The target was bacterial S-adenosylmethionine decarboxylase proenzyme.

Target sequence (residues cited without a prefix): MAKKFLGIHVIAELHGCNPEILNNPELITQILLKAAKDAKVTVVDYITKKFEPQGVSAVVVISESHITIHTWPEIEYAALDFYTCGEEDPEKAVREIAKDLGTREMTIFKATRGNINKIKKILKQKRENGEDGKNETRAKQIQVLL

Starting antibody Fv (heavy chain H: and light chain L:, each numbered sequentially): VH: EVQLVQSGPELKKPGASVKVSCKASGYTFTSFTMNWVRQAPGQGLEWMGWIKTKLGRPTYADDFKGRFVFSLDTSVSTAYLQISSLKAEDTAVYYCERSVTEGNWGQGTLVTVSS VL: DIQVTQSPSSLSASVGDRVTITCITSTDIGYAINWYQQKPGKVPKLLISGASTLRPGVPSRFSGSGSGTDFTLTISSLQPEDVATYYCLQFFNYVETFGQGTKVEIK

Co-folded model of the target and the binder:
Amino acid sequence: MAKKFLGIHVIAELHGCNPEILNNPELITQILLKAAKDAKVTVVDYITKKFEPQGVSAVVVISESHITIHTWPEIEYAALDFYTCGEEDPEKAVREIAKDLGTREMTIFKATRGNINKIKKILKQKRENGEDGKNETRAKQIQVLL
Amino acid sequence: EVQLVQSGPELKKPGASVKVSCKASGYTFTSFTMNWVRQAPGQGLEWMGWIKTKLGRPTYADDFKGRFVFSLDTSVSTAYLQISSLKAEDTAVYYCERSVTEGNWGQGTLVTVSS
Amino acid sequence: DIQVTQSPSSLSASVGDRVTITCITSTDIGYAINWYQQKPGKVPKLLISGASTLRPGVPSRFSGSGSGTDFTLTISSLQPEDVATYYCLQFFNYVETFGQGTKVEIK
């Protein structure tokens, strides 16, 4: 079946989180890695940084995209995003992270990324404008993915 | 080096009050919560509550709502535990702890309540 | 209120034995649990933070595991200096709870 987009990006505002969890870089890392494992995505690498006087920023690189978080323990807030390639919606994993942070209130935004119809249109326009052979190969590959 | 130095032991009679101090050094006092933990003789650890050191906002465990008051003096990086209307069962060692994540404990303050 | 059930309340083992101590919580707390060691007459010491993170200076024979509701502290080869009372602490919500403790002794 044809894909409509390359990936789904979930962005979450996490409010009323436990500040002891938000200020713990090892625990933040564990929570993100667990969410990746539960979402059955492959972790490639991760970086976690503790800030002074408080706060944590973490990035988990997965083979399909990434998970990132930045925390403000002093206001019990975390900014979270989970981007994954494909049609698997990362919302379940985002909700599990929020639960593990003790989140009391959450707002979720979603975006589809890499609109396939727009990509096809752009590649078709390049072929019609004389980008011979090379453009046809890319357009053919996109059609296979669809 | 992070240190939490508590005030010395107290011997009190029932009905009196006591104020235990916990002076912090070696870190930014207002960036970490301060916990209070009680241990009665021969007993386990009891979490009493914590205080957010930036705004002075306490949270108390249910058993410690009432006679137990947490306070701060941020100008001297010090947290306080005040216990009013002392009872014999308040006899215990009282600890301060910087944030459960950091693992820094005061040396404890023995409060003894006897007639 | 999150209930914490720590077991056993005491144990006696030989030097070199593997020792396990468990904490079970009434609700899913993710990884929000710590383990403490208190030797007689001493202040508590944080051994394991966030279920499994070994604190600096803690011997590698100590380890923690688990997530959700079931958590374990393991001493892979008990040593004489490990005689102490061990506590877990859940800190998932604003109301924290210690387990009742496990007294570890050498036979």

Every structure and outcome here came from computational prediction, and none was measured in the laboratory.

## Round 1: L:Gly50 and L:Glu96

L:Gly50Gln in CDR-L2 and L:Glu96Asp in CDR-L3 together ranked lower than the starting design. The glycine had grazed helix residues Leu27 and Gln30, while the glutamate lay near the like-charged Glu20. Glutamine added bulk and aspartate kept the negative charge, but the variant could not be placed reliably, leaving the cause open.

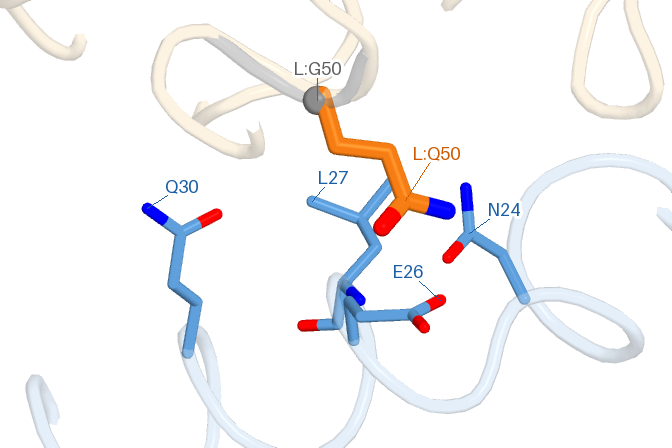
L:Gly50Gln near Leu27 and Gln30, with the variant laid onto the earlier pose, the old side chain gray, the new one orange and target residues blue. Only one of the repeated predictions is pictured each time, with dashes for its possible hydrogen bonds; the text goes by what most predictions agree on, which may be fewer bonds.

## Round 2: L:Gly50

L:Gly50Tyr alone was predicted to destabilize the complex. No dependable pose emerged. Since both larger residues tried here appeared in lower-ranked variants, there may have been little room beside Leu27 and Gln30.

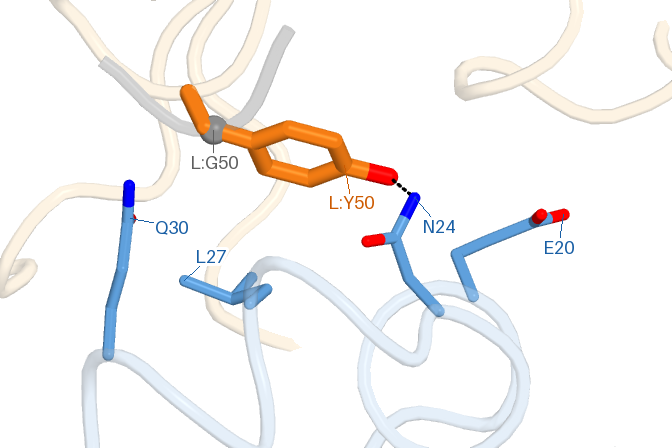
L:Gly50Tyr with Glu20, Asn24, Leu27 and Gln30.

## Round 3: L:Ser52 and L:Tyr94

Combining L:Ser52Tyr in CDR-L2 with L:Tyr94Trp in CDR-L3 gave a predicted loss. The serine had hydrogen-bonded to Gln30, and the tyrosine had rested against Pro19 and hydrogen-bonded to Glu76. Either larger side chain could have disturbed those bonds, but the new arrangement was too uncertain to tell.

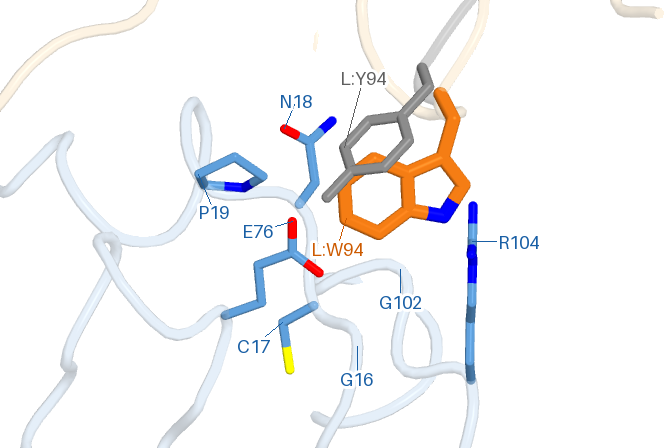
L:Tyr94Trp with Asn18, Pro19, Glu76 and Arg104.

## Round 4: H:Lys52 and H:Glu102

With H:Lys52Tyr in CDR-H2 and H:Glu102Asp in CDR-H3, the modelled interface deteriorated. The lysine had formed a salt bridge with strand residue Glu76, which neutral tyrosine could not reproduce, and the glutamate had only just reached Lys50. Without a credible pose, neither replacement could be singled out.

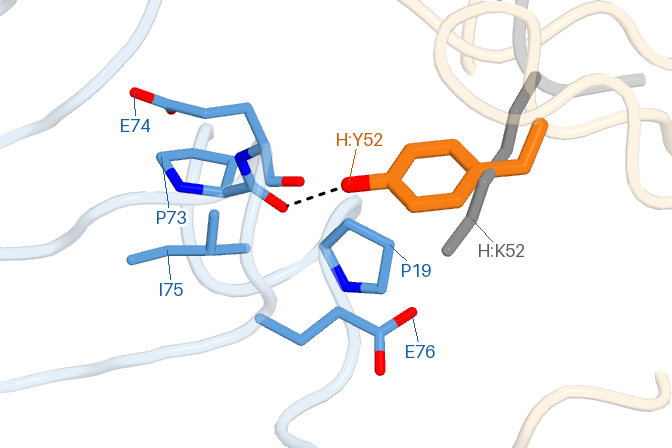
H:Lys52Tyr with Pro19, Glu74 and Glu76.

## Round 5: L:Ser52 and L:Phe91

L:Ser52Tyr, now paired with L:Phe91Leu in CDR-L3, was predicted to impair binding. The phenylalanine had lain against Glu20, Ile21 and Leu27, with its backbone hydrogen-bonded to Asn18. Leucine may have covered that helical surface less well, although the pose was unresolved and the serine that bonded to Gln30 was also gone.

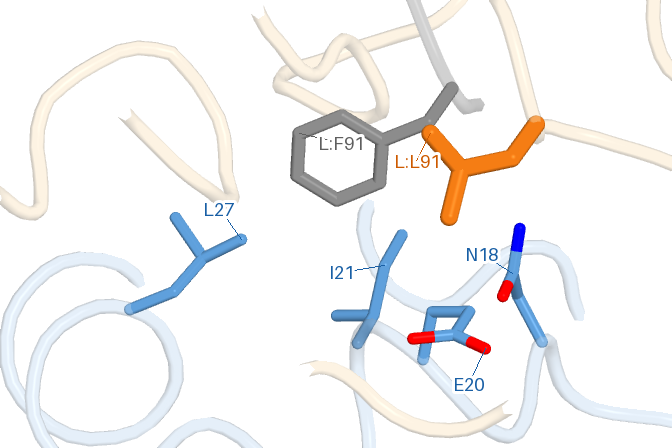
L:Phe91Leu with Asn18, Glu20, Ile21 and Leu27.

## Round 6: H:Ser99 and L:Phe92

The pair H:Ser99Gln in CDR-H3 and L:Phe92Tyr in CDR-L3 ranked lower. The serine had hydrogen-bonded to Glu20, while the phenylalanine touched Lys99 and Asp100 and bonded to Asn18 through its backbone. Glutamine's longer reach might not have suited the serine's site, but no trustworthy pose was available to check this.

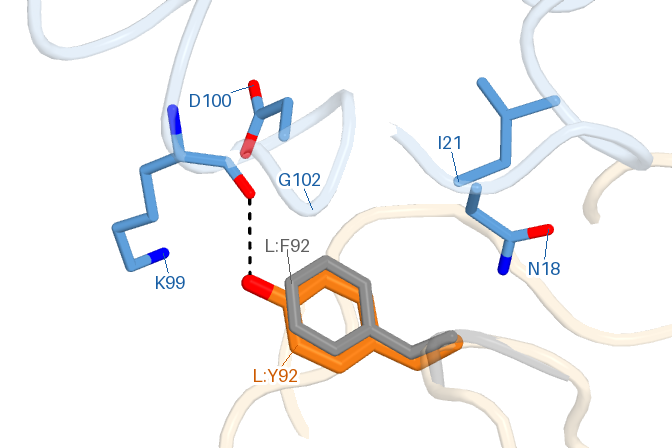
L:Phe92Tyr with Asn18, Lys99 and Asp100.

## Round 7: H:Ser31 and H:Thr33

H:Ser31Thr and H:Thr33Val, both in CDR-H1, produced a predicted loss. The serine had sat against Pro53, and the threonine had hydrogen-bonded to Glu20. Valine resembles threonine in shape but lacks the hydroxyl for that bond. This was only a possible cause, as the variant's placement was again uncertain.

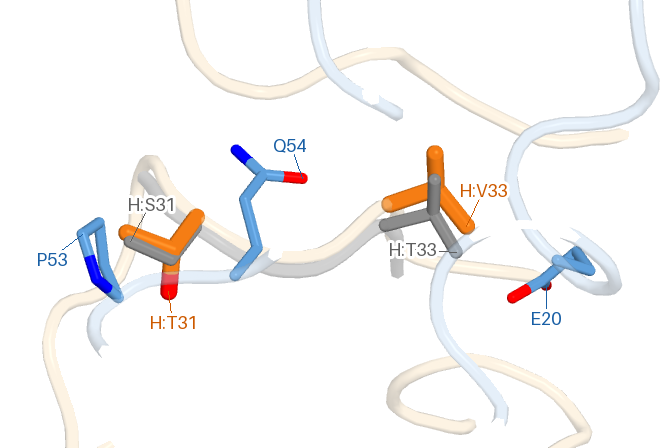
H:Ser31Thr and H:Thr33Val with Glu20, Pro53 and Gln54.

## Round 8: H:Ser31

H:Gly31, introduced by the single replacement H:Ser31Gly, was predicted to stabilize the complex. Where serine had pressed against Pro53, glycine only brushed Asn23, Pro53 and Gln54, and H:Thr28 took up contact with Pro53. Removing the side chain may have let CDR-H1 settle more comfortably against this target loop. The variant became the working design.

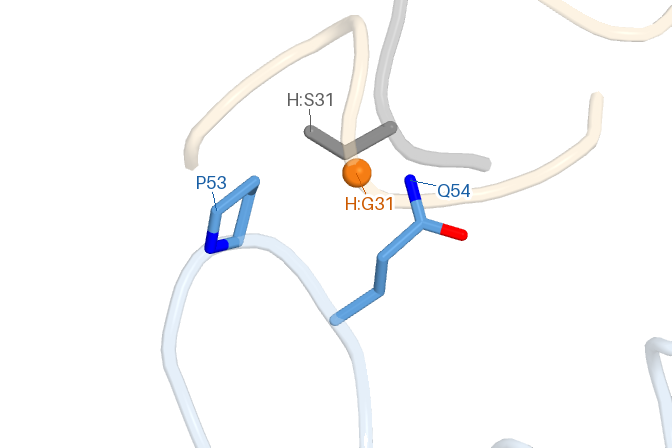
H:Ser31Gly with Pro53 and Gln54.

## Round 9: H:Thr33 and H:Lys52

H:Thr33Arg with H:Lys52Tyr left the ranking essentially unchanged. Arginine lay against Pro19 in place of threonine's hydrogen bond to Glu20, and tyrosine against Glu74 in place of lysine's salt bridge to Glu76. H:Thr101 gained a hydrogen bond to Asn24, while L:Tyr31 lost contact with Leu27. Gains and losses apparently balanced, and neither replacement was kept.

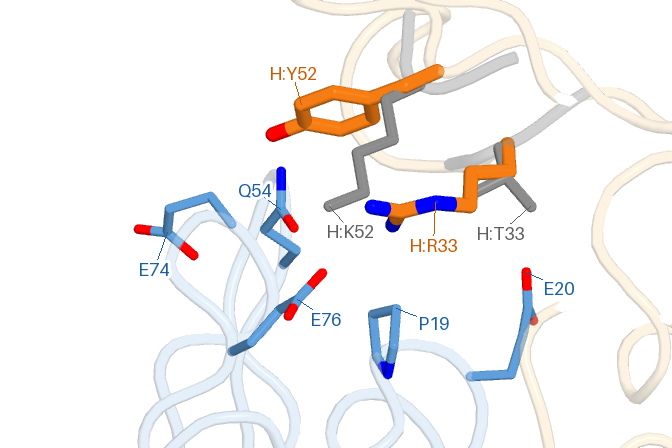
H:Lys52Tyr and H:Thr33Arg with Pro19, Glu20, Glu74 and Glu76.

## Round 10: L:Phe92 and L:Tyr94

L:Phe92Tyr and L:Tyr94Arg together brought a large predicted gain. Position L:92 retained its backbone bond to Asn18 and traded packing on Lys99 and Asp100 for a hydrogen bond to the Lys99 backbone. At L:94, tyrosine's hydrogen bond to Glu76 gave way to a salt bridge, and arginine also bonded to the backbone of loop residues Gly16 and Cys17.

Arginine's long, charged side chain can donate hydrogen bonds in several directions, which plausibly outweighed having Arg104 nearby. The pair's contributions were not separated, and both entered the working design.

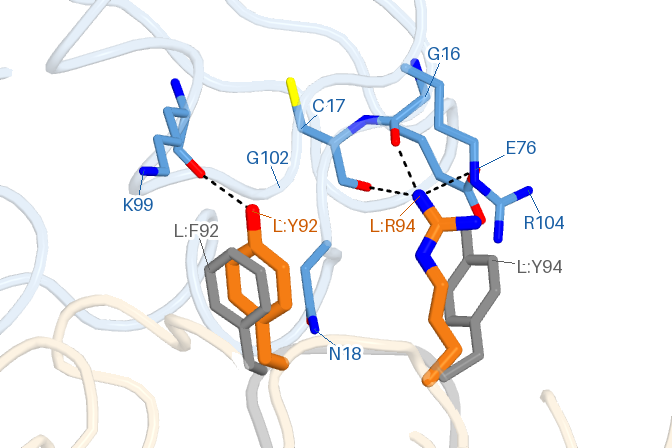
L:Tyr94Arg and L:Phe92Tyr with Gly16, Cys17, Asn18, Glu76, Lys99 and Arg104.

## Round 11: H:Thr33 and L:Arg94

H:Thr33Lys plus L:Arg94Glu ranked below the working design. Lysine turned the hydrogen bond to Glu20 into a salt bridge. Glutamate paired with Arg104, but faced the like charge of Glu76 and lost the bonds to Gly16 and Cys17. The new salt bridges apparently did not make up for what arginine had supplied.

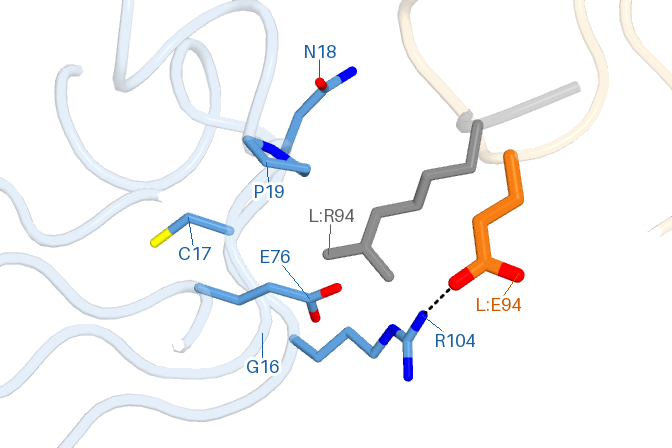
L:Arg94Glu with Gly16, Cys17, Glu76 and Arg104.

## Round 12: H:Thr101 and L:Arg94

The modelled interface deteriorated sharply with H:Thr101Lys in CDR-H3 and L:Arg94Asn. Lysine kept a backbone bond to Glu20 but lost threonine's other bonds to it and the contact with Asn24. The short asparagine merely grazed Arg104, forfeiting the links to Gly16, Cys17 and Glu76. The binder shifted, and H:Thr33 and H:Ser99 also let go of Glu20, so the loss probably reflected disruption at both sites.

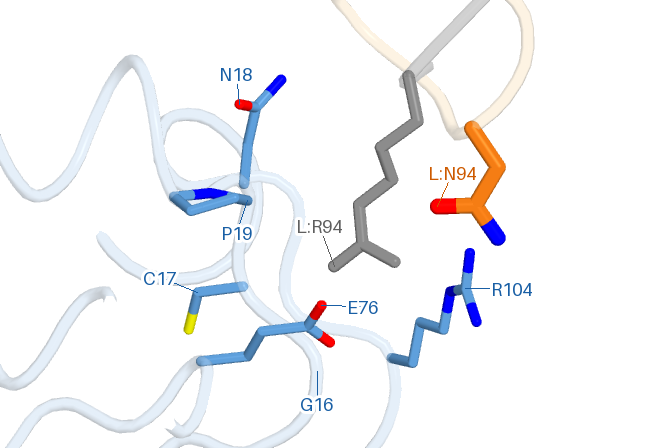
L:Arg94Asn with Gly16, Cys17, Glu76 and Arg104.

## Round 13: L:Gly30

L:Gly30Asn in CDR-L1 was predicted to impair binding. Glycine had scarcely reached Asp100, whereas asparagine packed against it and formed a hydrogen bond. Elsewhere, H:Phe32 and H:Glu102 gained contacts, but H:Ser99 lost its bond to Glu20, H:Thr28 left Pro53, and L:Asp28 no longer packed against Lys99. Accommodating the new side chain seemingly cost more than it returned.

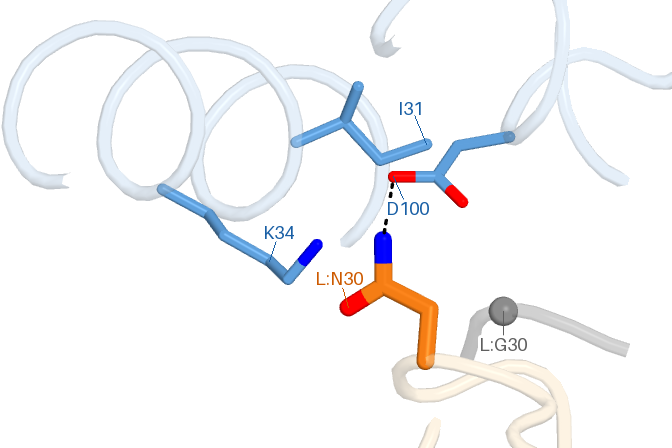
L:Gly30Asn with Ile31, Lys34 and Asp100.

## Round 14: H:Lys52 and L:Asn93

H:Lys52Asn with L:Asn93Ser in CDR-L3 ranked higher, and both were carried forward. Instead of lysine's salt bridge, the asparagine hydrogen-bonded to Glu76 and the backbone of Glu74, suggesting that a compact amide suited this acidic patch. Position L:93 only skimmed Asn18 before and after, though a contribution from it could not be excluded. H:Phe32 gained contact with Pro53 and Gln54, and H:Thr33 with Pro19, while L:Asp28 lost its salt bridge to Lys99 and L:Tyr31 left Leu27.

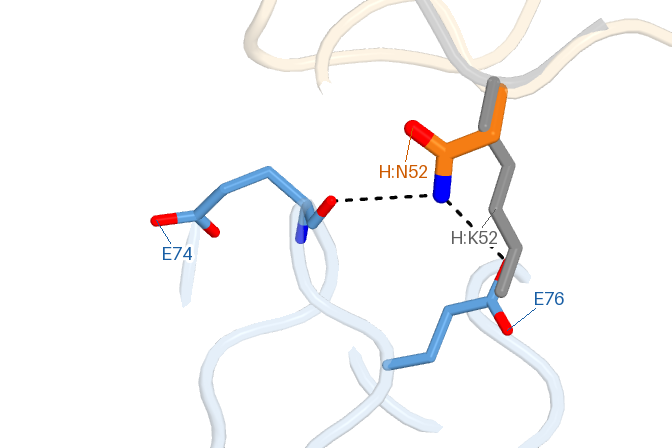
H:Lys52Asn with Glu74 and Glu76, with the old binder laid onto the new pose.

## Round 15: H:Asn52 and L:Tyr31

A large predicted loss followed H:Asn52Gly and the CDR-L1 replacement L:Tyr31Asn. Glycine made no lasting contact where asparagine had bonded to Glu74 and Glu76. At L:31, the ring's packing on Gln30 dwindled to light contact along that helix. H:Phe32 and H:Thr101 also lost contacts. Shrinking both side chains probably removed support on each side of the interface.

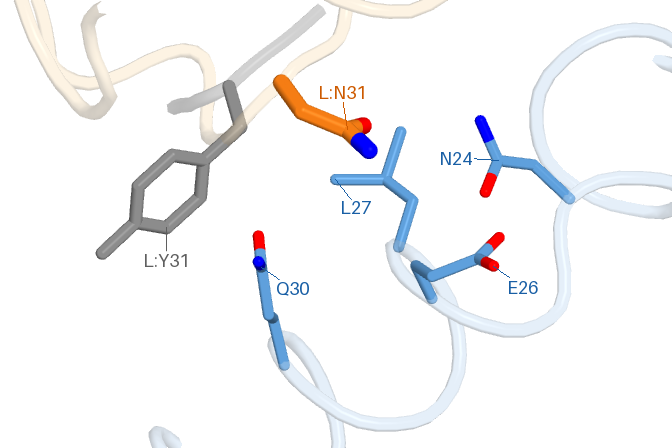
L:Tyr31Asn with Glu26, Leu27 and Gln30.

## Round 16: H:Phe32 and L:Arg94

H:Phe32Tyr in CDR-H1, combined with L:Arg94Asn, ranked far lower. Tyrosine gained a hydrogen bond to the Pro53 backbone but gave up Gln54. Asparagine again failed to reproduce arginine's bonds to Gly16, Cys17 and Glu76. L:Ser93 gained a backbone bond to Asn18, and H:Glu102 lost its salt bridge to Lys50. Both variants carrying L:Asn94 fell steeply, which pointed to the missing arginine without isolating it.

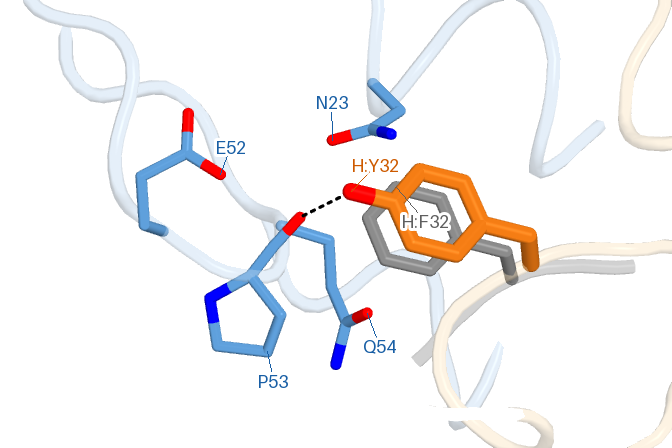
H:Phe32Tyr with Asn23, Pro53 and Gln54.

## Round 17: H:Lys54

On its own, H:Lys54Ala in CDR-H2 was predicted to destabilize the complex greatly. Both side chains touched Glu74, so the direct contact did little to explain the size of the drop. H:Asn52 lost its bond to the Glu74 backbone, H:Phe32 left Gln54, and hydrogen bonds from L:Tyr92 and H:Thr101 changed. Lysine's length or positive charge may have helped hold CDR-H2 against the acidic patch.

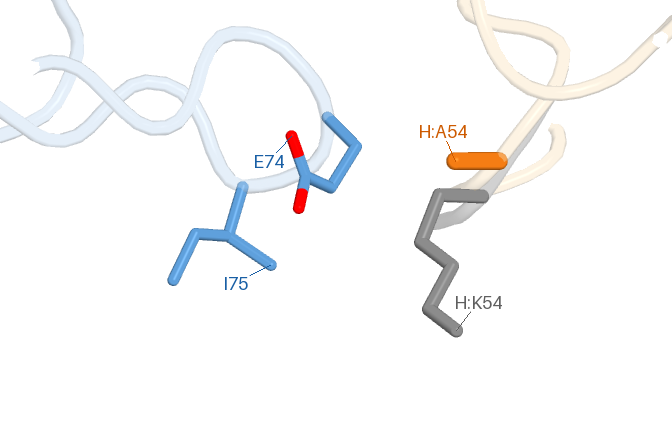
H:Lys54Ala with Glu74 and Ile75.

## The resulting design and what the target favors

The best design was the one from round 14, carrying H:Ser31Gly, H:Lys52Asn, L:Phe92Tyr, L:Asn93Ser and L:Tyr94Arg. It ranked far higher than the start, and its interface was predicted with confidence.

Final sequence: VH: EVQLVQSGPELKKPGASVKVSCKASGYTFTGFTMNWVRQAPGQGLEWMGWINTKLGRPTYADDFKGRFVFSLDTSVSTAYLQISSLKAEDTAVYYCERSVTEGNWGQGTLVTVSS VL: DIQVTQSPSSLSASVGDRVTITCITSTDIGYAINWYQQKPGKVPKLLISGASTLRPGVPSRFSGSGSGTDFTLTISSLQPEDVATYYCLQFYSRVETFGQGTKVEIK

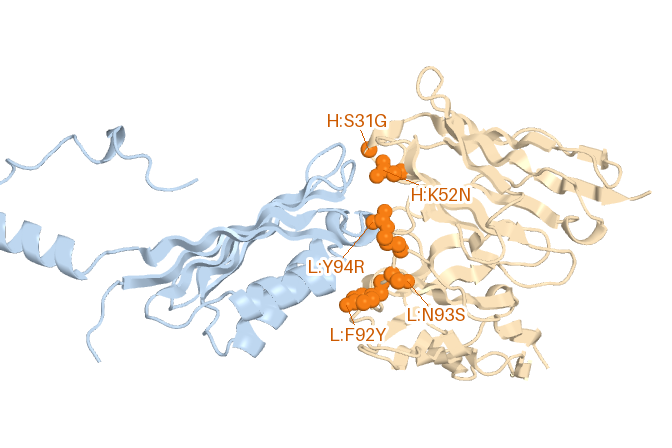
The whole final complex, with the target pale blue, the binder pale orange and side chains that differ from the start shown as orange spheres.

The predictions favored a binder that surrounded Glu20 with hydrogen bonds, from the small polar H:Thr33, H:Ser99 and H:Thr101 and the CDR-H3 backbone. Around Glu74 and Glu76 they favored positive charges and hydrogen-bond donors: L:Arg94, which also reached the Gly16 and Cys17 backbone, together with H:Asn52, H:Lys54 and H:Arg57. H:Glu102 added a salt bridge to Lys50.

Aromatic residues supplied much of the packing, with H:Trp50 on Pro19, H:Phe32 on Pro53 and Gln54, L:Tyr31 on Gln30, L:Phe91 on Glu20 and Leu27, and L:Tyr92 on Asp100. The last two also held Asn18 through their backbones.

Single replacements favored glycine at H:31, L:30 and L:50 and argued against trimming H:Lys54. Paired replacements suggested, less directly, avoiding a short or acidic residue at L:94 and stripping back H:Asn52 and L:Tyr31. Above all, the predictions gave no reward for a new hydrogen bond or salt bridge when it came at the expense of the networks around both Glu20 and Glu76, and even a loss at one of them could cancel its benefit.